The starting design is an antibody Fv that lies across strands, loops and a helix of the putative septation protein SpoVG.

Target: MEITKIEIRPMQNEGNLKAFCSVIFDNVFIVHSVKVIEGRNGLFVAMPSRKENNGEFRDIAHPIDNSFRLSLEEQVLHRYQEEIGHSHNGLSAHIITEDVKI

Starting design: VH: QVQLVQSGAEVKKPGASVKVSCKASGYTFTDFWIHWVRQAPGQRLEWMGWIDAEDGQTKYSQKFQGRVTITRDTSASTAYMELSSLRSEDTAVYYCAGSLSYEGSYATFAYWGQGTLVTVSS VL: DIQMTQSPSTLSASVGDRVTITCRASQSIIYRLAWYQQKPGKAPKLLIYDAIRLDSGVPSRFSGSGSGTEFTLTISSLQPDDFATYYCQQAEDSPYTFGQGTKVEIK

Predicted starting complex, target first:
Amino acid sequence: MEITKIEIRPMQNEGNLKAFCSVIFDNVFIVHSVKVIEGRNGLFVAMPSRKENNGEFRDIAHPIDNSFRLSLEEQVLHRYQEEIGHSHNGLSAHIITEDVKI
Amino acid sequence: QVQLVQSGAEVKKPGASVKVSCKASGYTFTDFWIHWVRQAPGQRLEWMGWIDAEDGQTKYSQKFQGRVTITRDTSASTAYMELSSLRSEDTAVYYCAGSLSYEGSYATFAYWGQGTLVTVSS
Amino acid sequence: DIQMTQSPSTLSASVGDRVTITCRASQSIIYRLAWYQQKPGKAPKLLIYDAIRLDSGVPSRFSGSGSGTEFTLTISSLQPDDFATYYCQQAEDSPYTFGQGTKVEIK
């Protein structure tokens, strides 16, 4: 199973939710409402979830394999960084410069 | 820096109630899920229940259903756990523990209070 | 309820040793497994969450592996600060249950 497309919709406001994402697998299956979130350990990817009647949340779509889970997160975060780096409306290029090292 | 600070140790007689407080600081209180976890001497940790600090919704372990009440006061950034009808086997260290509602795992305990010893003896 | 079983209950090790602790769930918890370190008189400290993710500020010698029902905490080179009791905890379904603990002692 391969991730064939990732669509990033960055949030414009301040807050821990940084983006909504849609992930397409093998060009045939799409998962919506994947999220990029700033947590205590840096950026991470949350899968879509639903609040059940008992108040607990359950992911409605998620990887079960650890290496695929890490790969999915890496790819989504990479695409997110690319997307925020393509904004020309006054976003600072110094974030890209620091990442590139000099 | 996130801190959870609990009220002090308590000594109670069987049949009494105890109410332990847990004050959160260093983060927005309403973003917390506050759990209560106890540890009897020499025993494993035992989850008692949670409260969503934003809306006050609670869930209790069935073992404690009917005896435990978890509440919060958002203006004081404080959660409370009250355990009634105390018995000697309720002697334990009681912890509050926090998870953040947006971390993807609301039952992973990233922040811990210092613990409150409750001793139940006649 | 999901039962969590750790092994061993106690282990003795020297500084520099590779230490492995295992945790088994009575039913699949997918990857929703956390590891905690606890020292006497102190609250538990989160080490690993979601089976394999290292919590911020935790030394890189700690790692987690496994999925489904079998999970492992590894300390690649034991340090003096690592002598403690370790607990696994499932975060899949309430009541959120803990293992019985593994005490790591100095040899």

Binder residues carry H: or L: and are numbered sequentially along each chain, not by an antibody scheme; unprefixed residues are the target's. Every structure, and every gain, loss or tie reported here, is computed rather than measured.

The heavy chain meets the strands: H:Trp33 and H:Tyr106 rest against Phe57, and CDR-H3 also reaches Asn16, Ile37, Arg40 and Phe44. The light chain covers His62, Ile64 and the helix around Arg69, and forms salt bridges to Arg40, Arg58, Asp59 and Glu73. This design is the first incumbent, the best so far, on which each mutant is built and against which it is judged.

The first mutant has leucine in place of H:Glu103 and valine in place of L:Tyr49. Predicted affinity is lower. The glutamate lay against Gly39 and Phe44 and hydrogen-bonded to the Arg40 backbone, whereas leucine only grazes Phe44. Valine loses the tyrosine's hydrogen bond and packing with Asn41. Neither aliphatic side chain can hydrogen-bond to this polar loop, which may explain the loss.

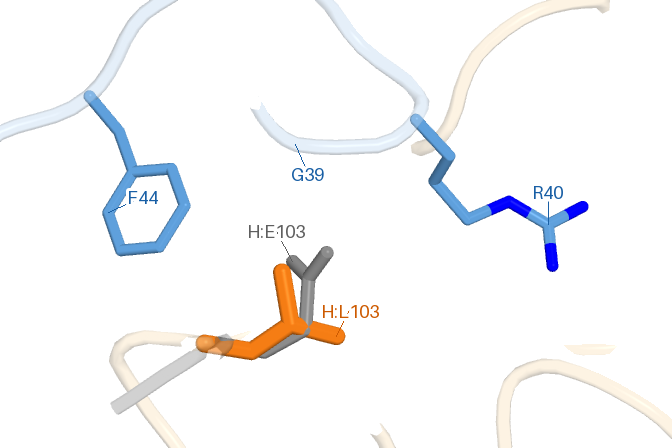
Leucine in place of H:Glu103 near Gly39, Arg40 and Phe44, with the old side chain gray, the new one orange and target residues blue. These views use one predicted model apiece and draw its polar contacts as dashes; some don't hold up in repeat predictions, and the text doesn't count them.

With proline in place of H:Tyr102 and phenylalanine in place of L:Ile52, predicted binding is far weaker. The original residues touched Asn16 and Ile37, and Asn66, Arg69 and Leu70, respectively. The mutant cannot be placed reliably, so explanations are guesses: proline may distort CDR-H3, or phenylalanine may crowd the helix.

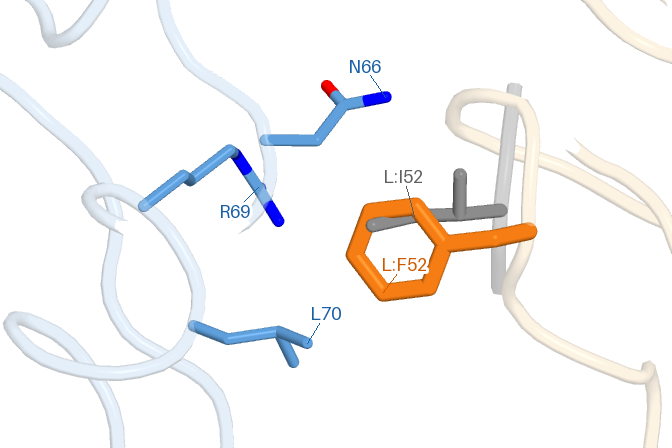
Phenylalanine in place of L:Ile52, beside Asn66, Arg69 and Leu70.

Leucine in place of L:Tyr31, together with aspartate in place of L:Glu92, is predicted to be very harmful. The tyrosine lay against Arg69, and the glutamate made a backbone hydrogen bond with Arg58. No dependable binding geometry emerges to show what replaces those contacts.

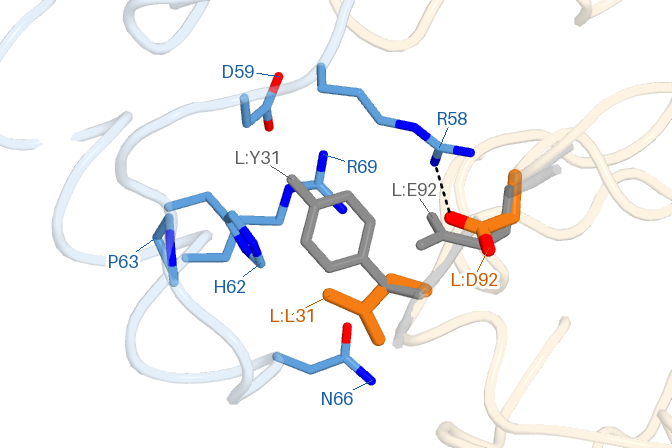
Leucine in place of L:Tyr31 and aspartate in place of L:Glu92, with Arg58, His62 and Arg69.

Next, phenylalanine in place of H:Tyr106 accompanies leucine in place of L:Tyr31. The modelled interaction gets much weaker. Tyrosines had supported Phe57 and Arg69, and the mutant's placement is again uncertain. The shared leucine is the natural suspect, since it lacks the flat aromatic face that suits arginine, but it is never tested alone.

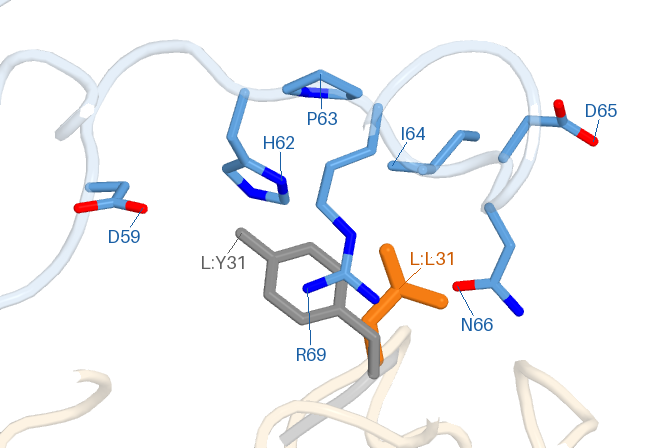
Leucine in place of L:Tyr31, near His62, Asn66 and Arg69.

For tyrosine in place of H:Gln57 and tyrosine in place of L:Arg32, predicted affinity is much lower. The glutamine hydrogen-bonded to Lys51 and the arginine paired with Asp59. The model finds no trustworthy arrangement, but a neutral ring cannot keep that salt bridge.

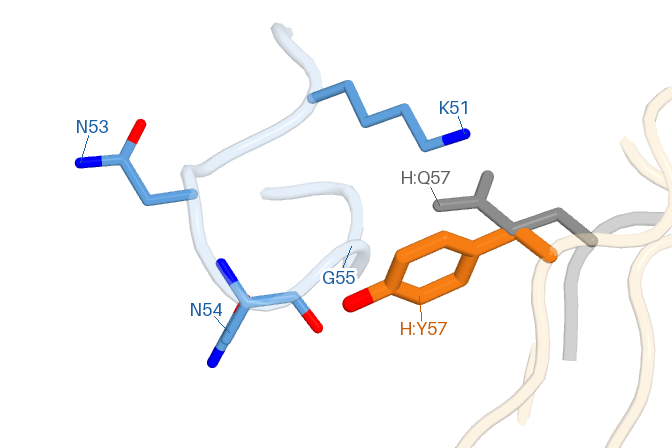
Tyrosine in place of H:Gln57, beside Lys51, Asn53, Asn54 and Gly55.

Phenylalanine in place of H:Tyr102 with tryptophan in place of H:Tyr106 is predicted to be helpful. H:Phe102 keeps Asn16 but leaves Ile37, while H:Trp106 stays against Phe57, where its broader ring may bury more surface. Elsewhere L:Glu92 gains a salt bridge to Arg58 and H:Glu103 loses contact with Phe44. The credit cannot be divided, and both mutations enter the incumbent.

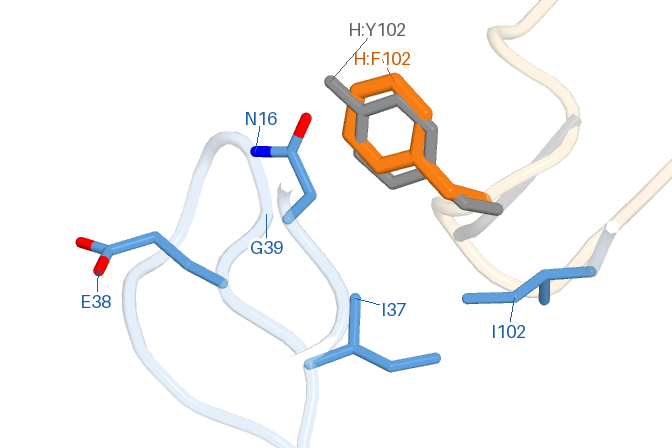
Phenylalanine in place of H:Tyr102, near Asn16, Ile37 and Gly39.

Tyrosine in place of H:Trp33 and asparagine in place of H:Gln57 make predicted binding weaker. The tyrosine still meets Phe57 and adds a hydrogen bond to the Gly55 backbone. The glutamine by now only skimmed Lys51 and its neighbours, and the shorter asparagine makes no lasting contact. H:Trp106 gains Glu56, but H:Glu103 slips off Gly39. Possibly the new bond does not repay the smaller ring.

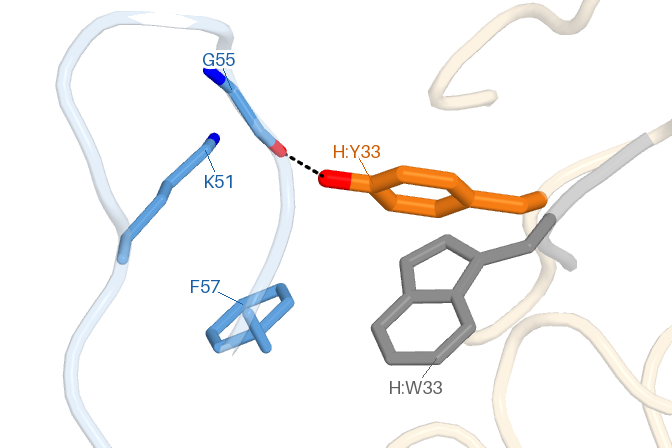
Tyrosine in place of H:Trp33, with Lys51, Gly55 and Phe57.

The following mutant carries glycine in place of H:Trp106 and tyrosine in place of L:Arg32, and its modelled interaction gets far weaker. Glycine has no side chain to offer Phe57, and tyrosine merely brushes Asp59 and His62 where arginine made a salt bridge. Contacts from H:Glu103 to Gly39 and L:Tyr49 to Asn41 also lapse, suggesting a wider loosening.

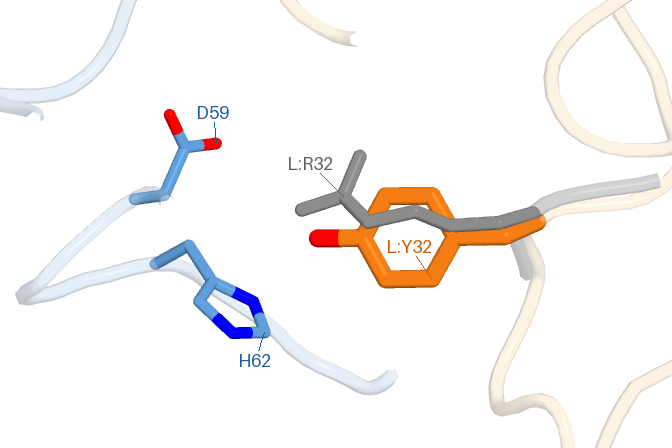
Tyrosine in place of L:Arg32, beside Asp59 and His62.

Tyrosine in place of H:Trp33 returns, now with arginine in place of H:Gln57. The pair is predicted to be harmful. Tyrosine keeps the Phe57 contact, but arginine brings a positive charge close to Lys51, which probably repels it. H:Glu103 gives up Gly39 and Arg40 for a salt bridge with Lys35. Both mutants lacking H:Trp33 fall behind, hinting that the larger ring matters.

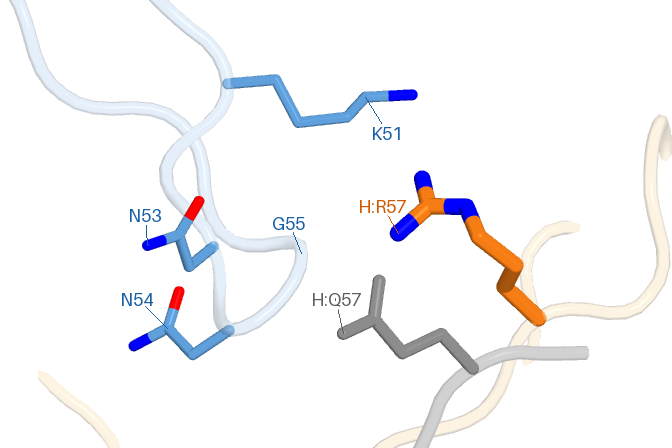
Arginine in place of H:Gln57, near Lys51, Asn53 and Asn54.

With alanine in place of H:Gly104 and phenylalanine in place of L:Ile30, predicted affinity is higher. Glycine hardly reached Phe44, whereas alanine's methyl group sits against it. Phenylalanine takes over isoleucine's contacts with His62 and Ile64, and L:Tyr31 now touches His62 too. Fuller nonpolar packing at either site could account for the gain, and both mutations are carried forward.

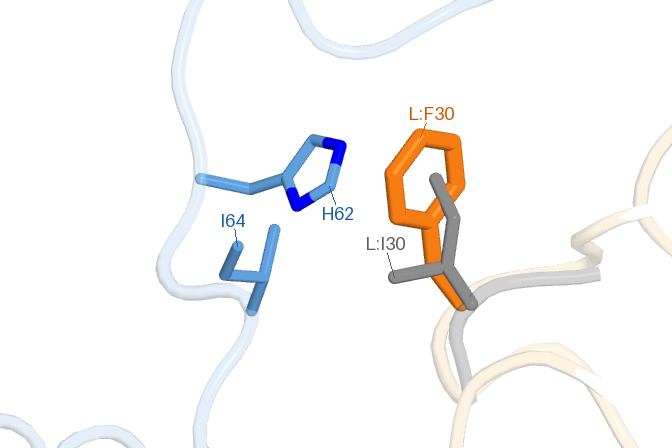
Phenylalanine in place of L:Ile30, with His62 and Ile64.

Threonine in place of H:Phe102 plus asparagine in place of L:Asp50 gives weaker predicted binding. Threonine still touches Asn16, and the backbone hydrogen bond between L:50 and Arg69 survives, though H:Glu103 loses its bond to the Arg40 backbone. The contacts explain little; less surface at H:102 or the missing negative charge near Arg69 may be responsible.

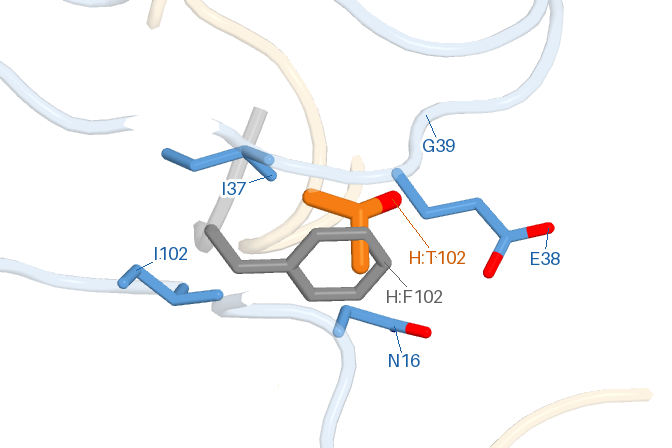
Threonine in place of H:Phe102, near Asn16, Ile37 and Gly39.

Histidine in place of H:Phe102 and glycine in place of L:Phe30 come next, and the modelled interaction gets weaker. Neither holds on to the target, leaving Asn16, His62 and Ile64 without their phenylalanine partners. H:Glu103 also trades Arg40 for Phe57. Lost packing on both chains is the likely cause.

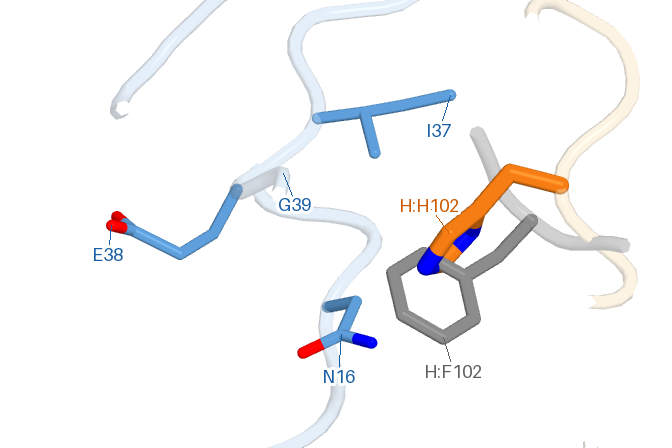
Histidine in place of H:Phe102, near Asn16, Ile37 and Gly39.

When the design has asparagine in place of H:Asp52 and tyrosine in place of H:Lys59, predicted binding is stronger. H:52 has no persistent target contact before or after. The lysine lay against Glu56, while the tyrosine leans on Asn54, and L:Tyr31 lets go of His62. The ring may cover that loop better, or removing a charge at H:52 may help indirectly; the contacts do not settle it. This mutant becomes the incumbent.

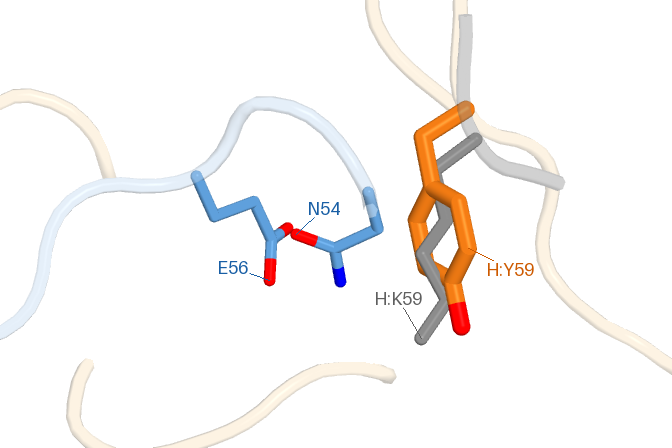
Tyrosine in place of H:Lys59, with Asn54 and Glu56.

Phenylalanine in place of H:Tyr59 with asparagine in place of L:Ser94 is predicted to be harmless, leaving affinity about the same. The ring still meets Asn54, and asparagine hydrogen-bonds to Glu56 as serine did, although L:Asp93 now sits near that like charge. The tyrosine hydroxyl appears dispensable. The incumbent stays.

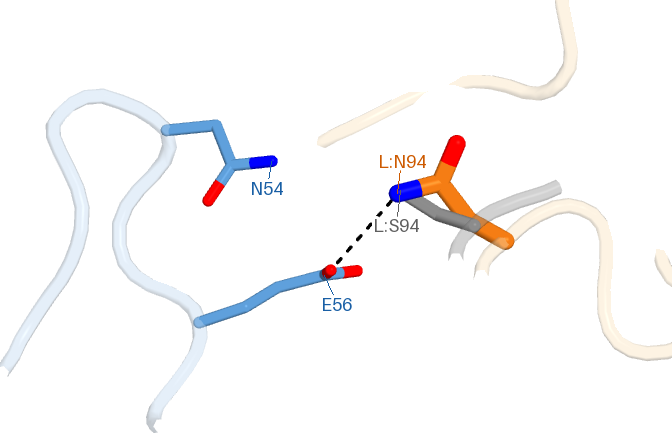
Asparagine in place of L:Ser94, near Asn54 and Glu56.

With tyrosine in place of L:Arg32 and tyrosine in place of L:Asp50, predicted affinity is far lower. The salt bridge to Asp59 becomes a neutral hydrogen bond, and the backbone bond with Arg69 gives way to ring packing. L:Asp93 again approaches Glu56. Every mutant with L:Tyr32 fares much worse, which points to the lost charge pair, although each carries a second mutation.

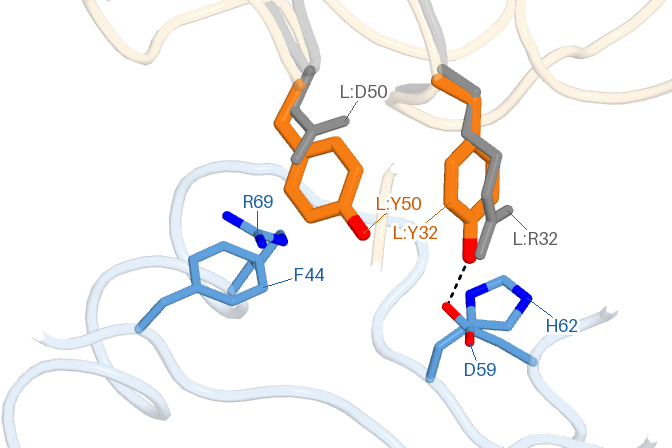
Tyrosines in place of L:Arg32 and L:Asp50, with Phe44, Asp59, His62 and Arg69.

The best design overall is the remaining incumbent, carrying H:Asn52, H:Tyr59, H:Phe102, H:Ala104, H:Trp106 and L:Phe30. Its predicted binding is far stronger than that of the start, and its interface is modelled with confidence.

Final design: VH: QVQLVQSGAEVKKPGASVKVSCKASGYTFTDFWIHWVRQAPGQRLEWMGWINAEDGQTYYSQKFQGRVTITRDTSASTAYMELSSLRSEDTAVYYCAGSLSFEASWATFAYWGQGTLVTVSS VL: DIQMTQSPSTLSASVGDRVTITCRASQSIFYRLAWYQQKPGKAPKLLIYDAIRLDSGVPSRFSGSGSGTEFTLTISSLQPDDFATYYCQQAEDSPYTFGQGTKVEIK

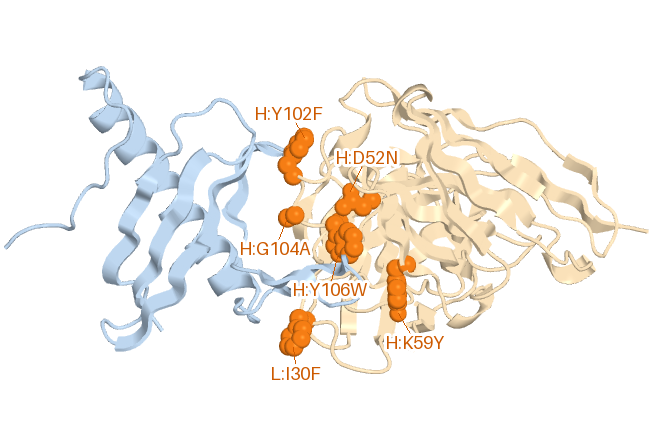
The final complex, with the target pale blue, the binder pale orange and the side chains that differ from the start as orange spheres.

Against this target, the predictions favor aromatic packing combined with matched charges, though paired mutations make each positional preference an inference. They favor tryptophan at H:33 over Phe57 and at H:106, which ends up against Glu56. Rings also suit H:102 at Asn16 (phenylalanine), H:59 at Asn54 (tyrosine or phenylalanine), L:30 at His62 and Ile64 (phenylalanine) and L:31 at Arg69 (tyrosine). Alanine at H:104 suits Phe44, and isoleucine at L:52 suits the helix.

The favored polar network keeps L:Arg32 on Asp59, L:Asp50 by Arg69, acids at L:92 and L:93 for Arg58, and a hydrogen-bond donor at L:94 for Glu56. H:Glu103 and L:Tyr49 hold the Arg40–Asn41 loop alongside H:Tyr111 and L:Asp55, which are never varied. The predictions argue against neutralizing L:32 or L:50, shrinking the contacting rings, putting proline at H:102, giving that polar loop aliphatic partners, or placing a positive charge beside Lys51.